# Mutating a nanobody against ParE

The target was the plasmid stabilization system protein ParE from Mucilaginibacter gotjawali.

Target sequence: MQNAEMLRDELIDLTIELCNYPTKYPPDKFKKDNDGTWRAFEKHHYRVSYRIMPNEIRIVRLRHTSRSPLKF

Starting nanobody, numbered sequentially along the chain: QVQLVESGGGLVQPGGSLRLSCAASGSISSFYSVGWYRQAPGEQRESVASMIIGRPPKYADSVKGRFTISRDNAKNTVALQMNSLKPEDTAVYYCHASRVSDDEIIAYWGQGTQVTVSS

Computed backbone of the complex, before any changes:
Amino acid sequence: MQNAEMLRDELIDLTIELCNYPTKYPPDKFKKDNDGTWRAFEKHHYRVSYRIMPNEIRIVRLRHTSRSPLKF
Amino acid sequence: QVQLVESGGGLVQPGGSLRLSCAASGSISSFYSVGWYRQAPGEQRESVASMIIGRPPKYADSVKGRFTISRDNAKNTVALQMNSLKPEDTAVYYCHASRVSDDEIIAYWGQGTQVTVSS
Repeated sequence: MQNAEMLRDELIDLTIELCNYPTKYPPDKFKKDNDGTWRAFEKHHYRVSYRIMPNEIRIVRLRHTSRSPLKF
Repeated sequence: QVQLVESGGGLVQPGGSLRLSCAASGSISSFYSVGWYRQAPGEQRESVASMIIGRPPKYADSVKGRFTISRDNAKNTVALQMNSLKPEDTAVYYCHASRVSDDEIIAYWGQGTQVTVSS
């Protein structure tokens, strides 16, 4: 099991990458009524969901890939 | 909404120095990380320097020994001291910050300040 502090550091580093390429990852297929700003990718056995806002990126959901997907 | 405003860019000769500053609309002590990235035309953004609370600063290999990131709580700013500047340091420099809560990681960035190093 990854320690939560280690995953958090990796996600913060990913926010830097996402600032360069906010649309690098596809729209999150589990987000209801997605206007294209809700995106997702998988890393370290987690599905990570984020939202693109003007001048900000929010990482809003972490869900272990062994769990059934849920729409949100 | 947090706003980050960069300043201190300009035109400088090779070997020169510049000090960039980033002002935040909220207290900089509340951010889990602060840092600088840069982007030259036609290139991907590159992380230059970052500070995560409780850890040593991190630098890109290309700037180690020449650039220093610092935080000034009295002025509520994050700074990047850039020495021994080279033409390849020419880029737009962006301040970034992140805040961590129980449910979210939120990253912010500013509009950037141009640094041009040429003779």

All structures and changes in binding described here were predicted, with none measured in the laboratory.

## Val100Ile

The first candidate carried Val100Ile in the binder's CDR3 loop and ranked about level with the starting design, which remained the reference. Valine lay against target Arg8, and isoleucine did the same. The extra carbon found no new partner.

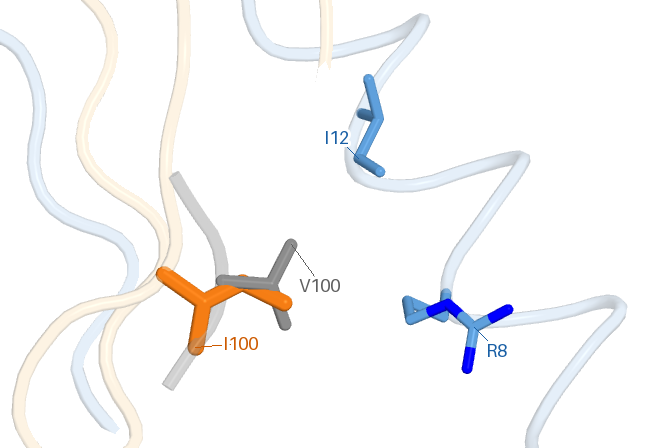
Val100Ile is shown near target Arg8 and Ile12, with the old side chain gray, the new one orange and target residues blue. Throughout, dashed lines are the polar contacts of just the one model drawn; some don't hold up in repeat predictions, and the text doesn't count them.

## Tyr108His

With Tyr108His, further along CDR3, predicted binding was essentially unchanged, and the mutation was not kept. Both rings rested against target Glu56, suggesting that this contact did not depend on tyrosine's size or hydroxyl group.

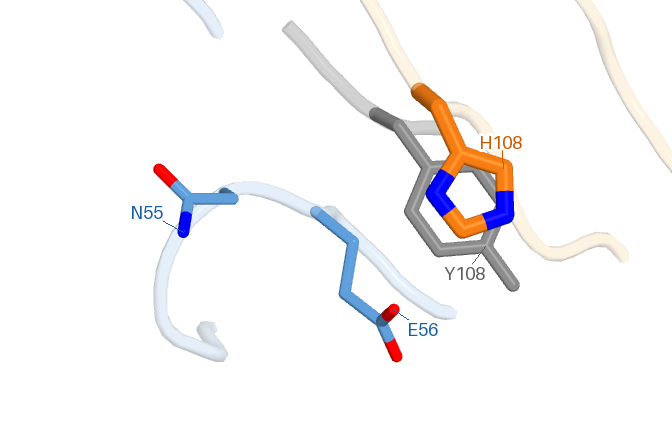
Tyr108His is shown beside target Asn55 and Glu56.

## Ala107Phe

Ala107Phe in CDR3 came out about even in the prediction, leaving the reference in place. Alanine touched target Thr15 and formed a backbone hydrogen bond with target Ile57. Phenylalanine preserved both interactions and also reached target Leu11, Ile12 and Ile59. Such a hydrophobic patch would seem to suit an aromatic ring, and the contacts did not explain the lack of benefit.

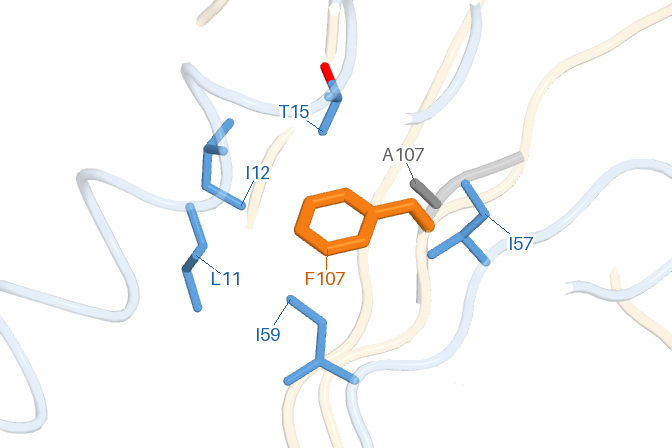
Ala107Phe is shown among target Leu11, Ile12, Thr15, Ile57 and Ile59.

## Ala107Val

At the same position, Ala107Val ranked far better and became the reference. Valine retained alanine's contacts and added packing against target Ile57. Elsewhere, binder Tyr32, Gln44 and Arg45 gained packing against target Asp9, Asn20 and Ile16, respectively. Valine branches close to the backbone and favors an extended chain, so it may have supported the pairing of CDR3 with the target's strand.

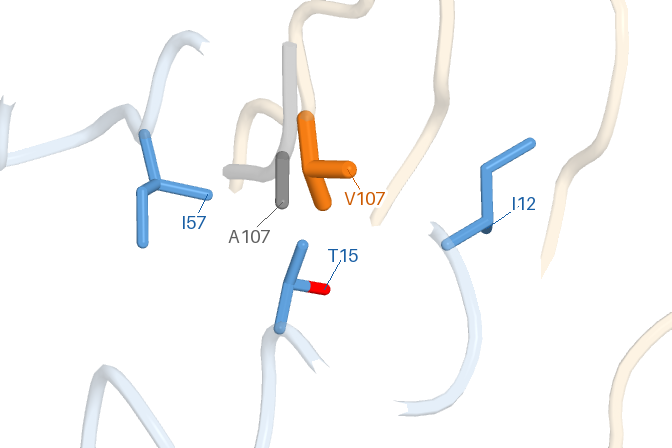
Ala107Val is shown with target Ile12, Thr15 and Ile57.

## Ser98Gly

Adding Ser98Gly in CDR3 improved predicted binding, and the mutation joined Val107 in the reference. Serine had only grazed target Ile12, and glycine made no lasting contact. The gains appeared further along the loop: the backbones of binder Asp102 and Asp103 hydrogen-bonded to target Arg61, and binder Glu104 settled against target Arg58. Removing the side chain may have given the loop the room or flexibility to lie closer to the target.

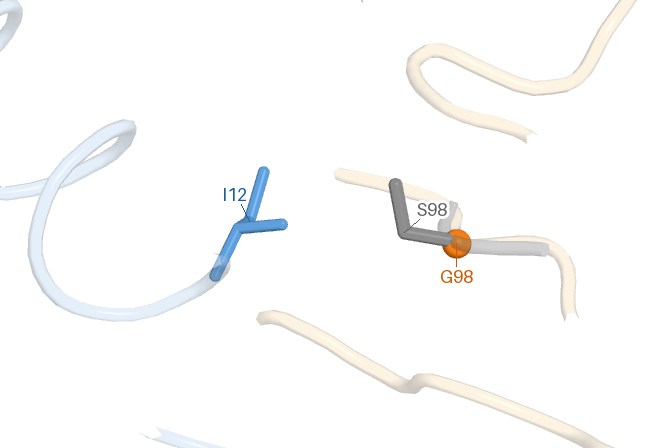
Ser98Gly is shown next to target Ile12.

## Tyr32Trp/Val100Trp/Ile105Arg

Combining Tyr32Trp in CDR1 with Val100Trp/Ile105Arg in CDR3 gave a candidate that ranked far worse and was set aside. Binder Trp32 lacked tyrosine's hydrogen bonds to target Arg8 and Asp9. Binder Arg105 kept the backbone bond to target Ile59 but lost isoleucine's packing against target Arg8, Leu11 and Ile12, a surface unlikely to welcome a positive charge. Binder Trp100 actually touched more of the target than valine had. The comparison could not assign the loss to one mutation.

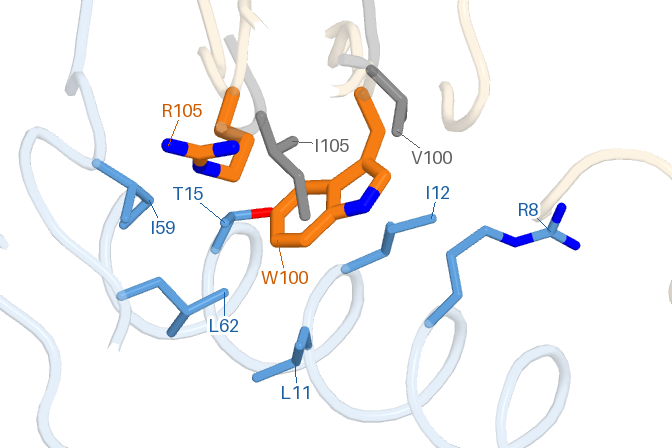
Ile105Arg and Val100Trp are shown with target Arg8, Leu11, Ile12, Thr15, Ile59 and Leu62.

## Glu104Asp/Val107Lys/Tyr108Lys

The CDR3 mutations Glu104Asp/Val107Lys/Tyr108Lys sharply reduced predicted binding and were dropped. Binder Asp104 preserved the salt bridge to target Arg58, and binder Lys108 gained one to target Glu56. Binder Lys107, however, exchanged valine's packing against target Ile57 for contact with target Thr15 and Cys19. Placing a charge at this uncharged site may have cost more than the new salt bridge returned, although that mutation was not tested alone.

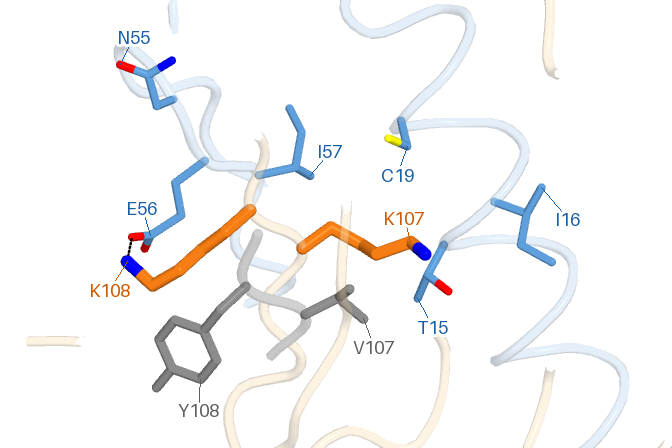
Val107Lys and Tyr108Lys are shown with target Thr15, Ile16, Cys19, Asn55, Glu56 and Ile57.

## Val100Trp

On its own, Val100Trp fell far behind the reference in the prediction and was not retained. Tryptophan left valine's partner, target Arg8, and lay against target Phe72. Binder Tyr32 also lost its hold on target Asp9 and its packing against target Arg8, while gaining a hydrogen bond to target Thr15. The bulky ring apparently could not be accommodated without disturbing its neighbors.

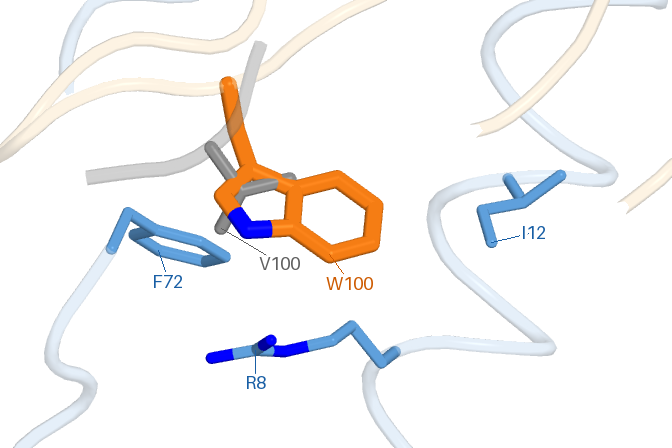
Val100Trp is shown with target Arg8, Ile12 and Phe72.

## Gly98Phe

Gly98Phe ranked far worse, so glycine stayed. Where glycine had no stable contact, phenylalanine pressed against target Leu11 and Ile12. The binder shifted on the target, and its Tyr32 came away from target Asp9 and Ile12. The ring probably acted as a wedge, making hydrophobic contacts at the expense of the surrounding fit.

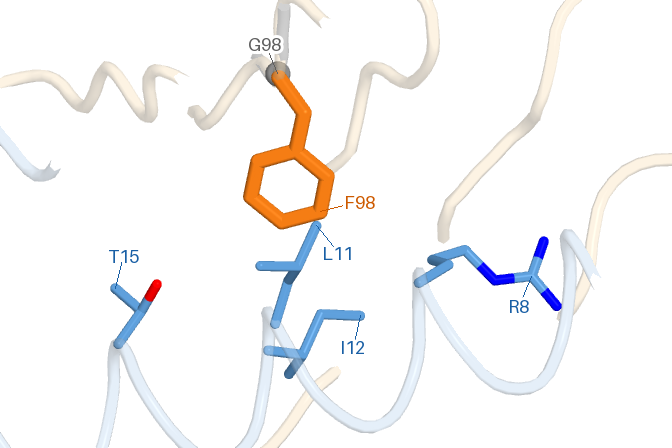
Gly98Phe is shown near target Arg8, Leu11, Ile12 and Thr15, with the old binder laid onto the new pose.

## Ile105Leu

Predicted binding was reduced by Ile105Leu in CDR3, and the reference stood. Leucine kept the backbone bond to target Ile59, but its packing moved from target Arg8, Leu11 and Ile12 to target Leu11, Thr15 and Ile59. Binder Tyr32 again lost contacts with target Arg8 and Asp9. Because the two side chains are equal in size and similarly hydrophobic, the position of the branch probably mattered.

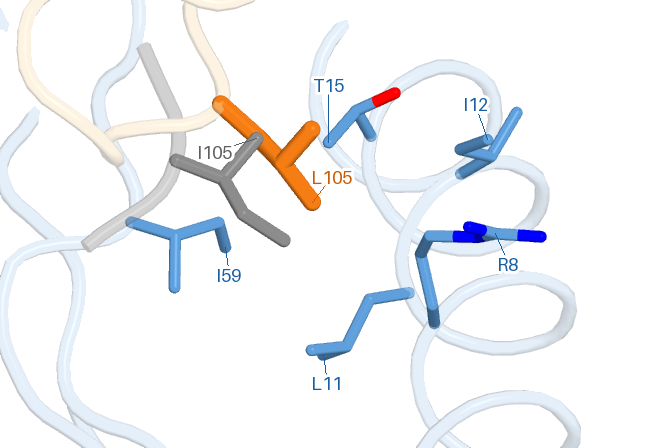
Ile105Leu is shown among target Arg8, Leu11, Ile12, Thr15 and Ile59.

## Asp103His/Ile106Val/Val107Tyr

The CDR3 candidate Asp103His/Ile106Val/Val107Tyr came out ahead in the prediction and became the reference, with Gly98 retained. Binder Tyr107 kept the backbone bond to target Ile57, hydrogen-bonded to target Thr15 and nestled against target Thr15, Ile16, Cys19 and Ile59. Binder Val106 touched target Glu56 and Arg58 as isoleucine had, while binder His103 lost aspartate's backbone bond to target Arg61.

The binder also repositioned. Its framework Tyr37 engaged target Cys19 and Asn20, and its Ile52 reached target Ile12, although its Tyr32 lost contacts with target Arg8 and Asp9. The hydroxyl of binder Tyr107 might explain the contrast with the earlier phenylalanine, but the backgrounds differed and the credit belonged to the three mutations together.

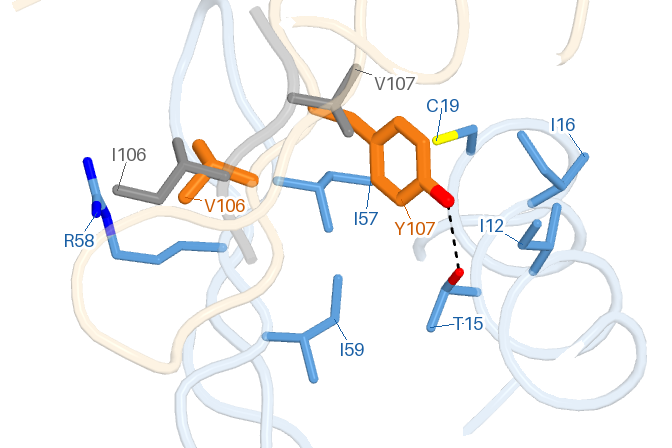
Val107Tyr and Ile106Val are shown with target Ile12, Thr15, Ile16, Cys19, Ile57, Arg58 and Ile59.

## Arg55Tyr/Ile105Tyr/Tyr108Leu

Arg55Tyr/Ile105Tyr/Tyr108Leu, spanning CDR2 and CDR3, ranked far below the new reference and was discarded. In the reference, binder Arg55 formed salt bridges with target Asp9 and Asp13, binder Ile105 lay against target Leu7 and Ile59, and binder Tyr108 touched target Glu56. The candidate could not be placed reliably on the target, so its contacts were unknown. Lost charge pairing and crowding at binder position 105 were both possible causes.

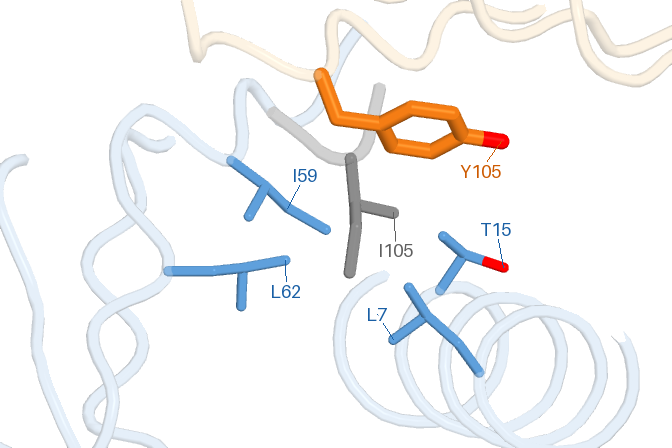
Ile105Tyr is shown with target Leu7, Thr15, Ile59 and Leu62.

## Ile52Thr/Gly98Phe/Ser101Gly

With Ile52Thr in CDR2 and Gly98Phe/Ser101Gly in CDR3, predicted binding was greatly reduced, and none was kept. The smaller, more polar threonine lost isoleucine's contact with target Ile12, while phenylalanine met target Ile12, Thr15 and Ile16. Binder position 101 had no stable partner before or after. The binder moved, separating its Tyr37 from target Cys19 and Asn20. Its earlier result made phenylalanine a plausible contributor.

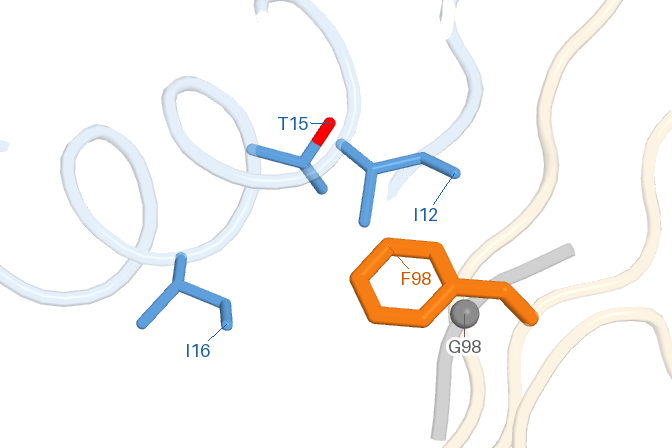
Gly98Phe is shown beside target Ile12, Thr15 and Ile16.

## Phe31Tyr/Arg55Val/Val100Leu

Phe31Tyr/Arg55Val/Val100Leu, with a mutation in each CDR, came out far behind in the prediction and was dropped. None of the new residues held a contact. Gone were binder Phe31's faint touch on target Ala4, binder Val100's packing against target Leu7, and binder Arg55's bonds to target Asp9 and Asp13. Short, neutral valine cannot replace arginine at an acidic patch, making this a likely, though unisolated, cause.

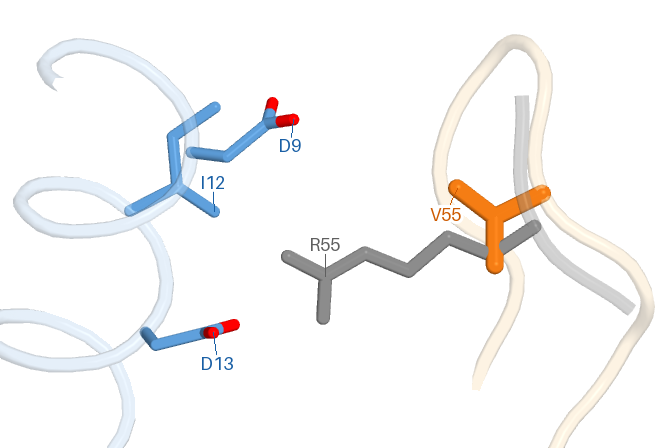
Arg55Val is shown with target Asp9, Ile12 and Asp13.

## Gly98Phe/Val100Trp/Ser101Gly

The CDR3 combination Gly98Phe/Val100Trp/Ser101Gly ranked far worse, leaving the reference unchanged. Phenylalanine reached target Ile12 and Thr15, and tryptophan traded valine's contact with target Leu7 for target Arg8 and Leu11. Binder position 101 still had no partner. The binder shifted, and its Tyr37 lost target Cys19 and Asn20. Each large ring had already ranked poorly alone, and the added glycine evidently did not rescue the pair.

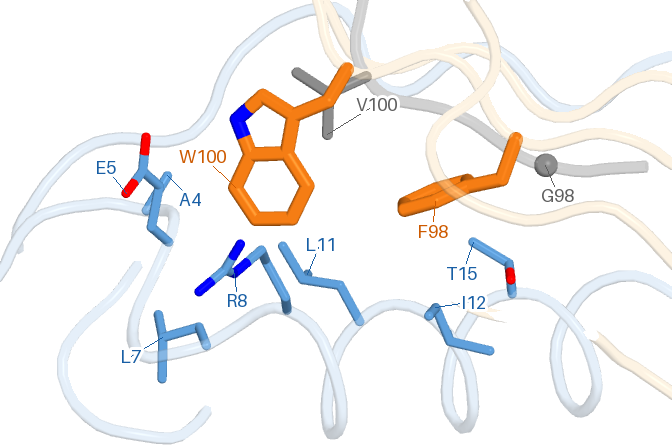
Val100Trp and Gly98Phe are shown with target residues including Leu7, Arg8, Leu11, Ile12 and Thr15.

## Arg99Tyr

Arg99Tyr in CDR3 left predicted binding about the same and was not adopted. Neither side chain engaged the target steadily, which probably explained the tolerance of such different chemistry. Other contacts rearranged without clear net effect, including a move of binder Ile52 from target Ile12 to target Ile16.

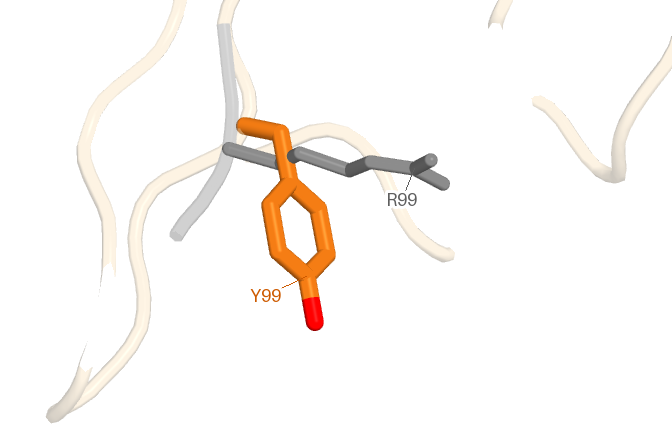
Arg99Tyr is shown with no target residue close enough to be drawn.

## Gly98Phe in the Tyr107 background

Tested alone on the current reference, Gly98Phe greatly reduced predicted binding and was rejected. The ring met target Ile12 and Thr15, where glycine had no lasting contact. The binder shifted, its Tyr37 losing target Cys19 and Asn20 and its Ile52 losing target Ile12. Phenylalanine was therefore sufficient for a large predicted loss, supporting the idea that this position needed to stay small.

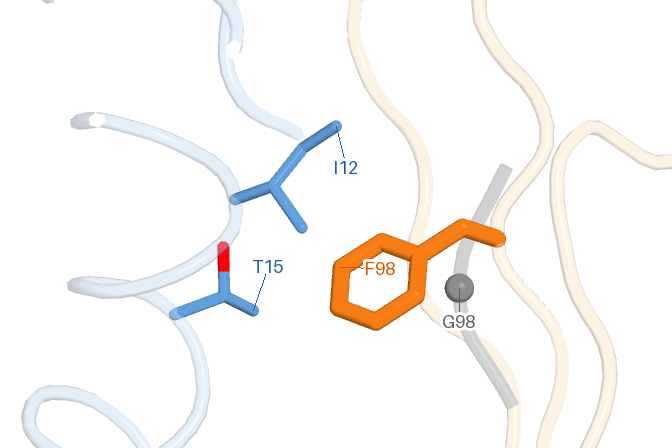
Gly98Phe is shown next to target Ile12 and Thr15.

## The final design

The best design overall was the starting nanobody with Ser98Gly/Asp103His/Ile106Val/Ala107Tyr. It ranked far better than the start, and its interface was predicted with confidence.

Final sequence: QVQLVESGGGLVQPGGSLRLSCAASGSISSFYSVGWYRQAPGEQRESVASMIIGRPPKYADSVKGRFTISRDNAKNTVALQMNSLKPEDTAVYYCHAGRVSDHEIVYYWGQGTQVTVSS

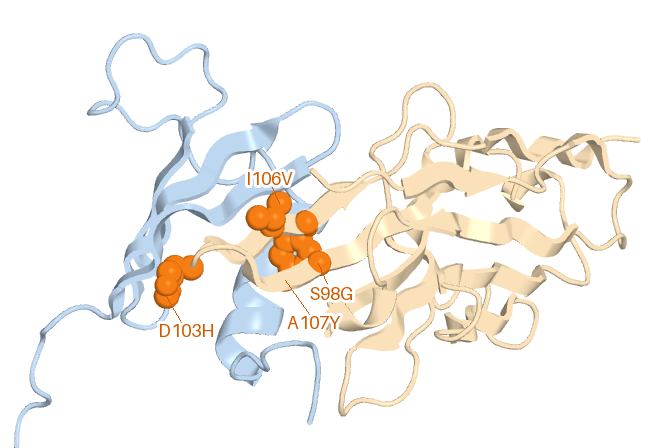
The whole final complex is shown with the target pale blue, the binder pale orange and the side chains that differ from the start as orange spheres.

## What the predictions favored

The predictions favored a CDR3 paired with the target's strand, with backbone hydrogen bonds from binder Ile105, Tyr107 and Trp109 to target Ile59, Ile57 and Asn55, respectively. Binder position 105 preferred isoleucine even to leucine. Position 107 did well with valine, and better with tyrosine accompanied by His103 and Val106, whereas phenylalanine brought no gain over alanine.

Against the target's helical face, the best arrangement had glycine at binder position 98 and a modest aliphatic side chain at 100. Binder Tyr32, Tyr37 and Ile52 supplied aromatic and hydrophobic packing, while positively charged binder Arg55 faced target Asp9 and Asp13. Binder positions 99 and 108 tolerated the single mutations tried.

The clearest things to avoid in the binder were phenylalanine at 98 and tryptophan at 100. Removing Arg55 or placing a positive charge at 105 or 107 also looked unfavorable, though only combinations tested these. Extra contacts at a mutated residue often failed to improve predicted binding, especially when they displaced contacts elsewhere.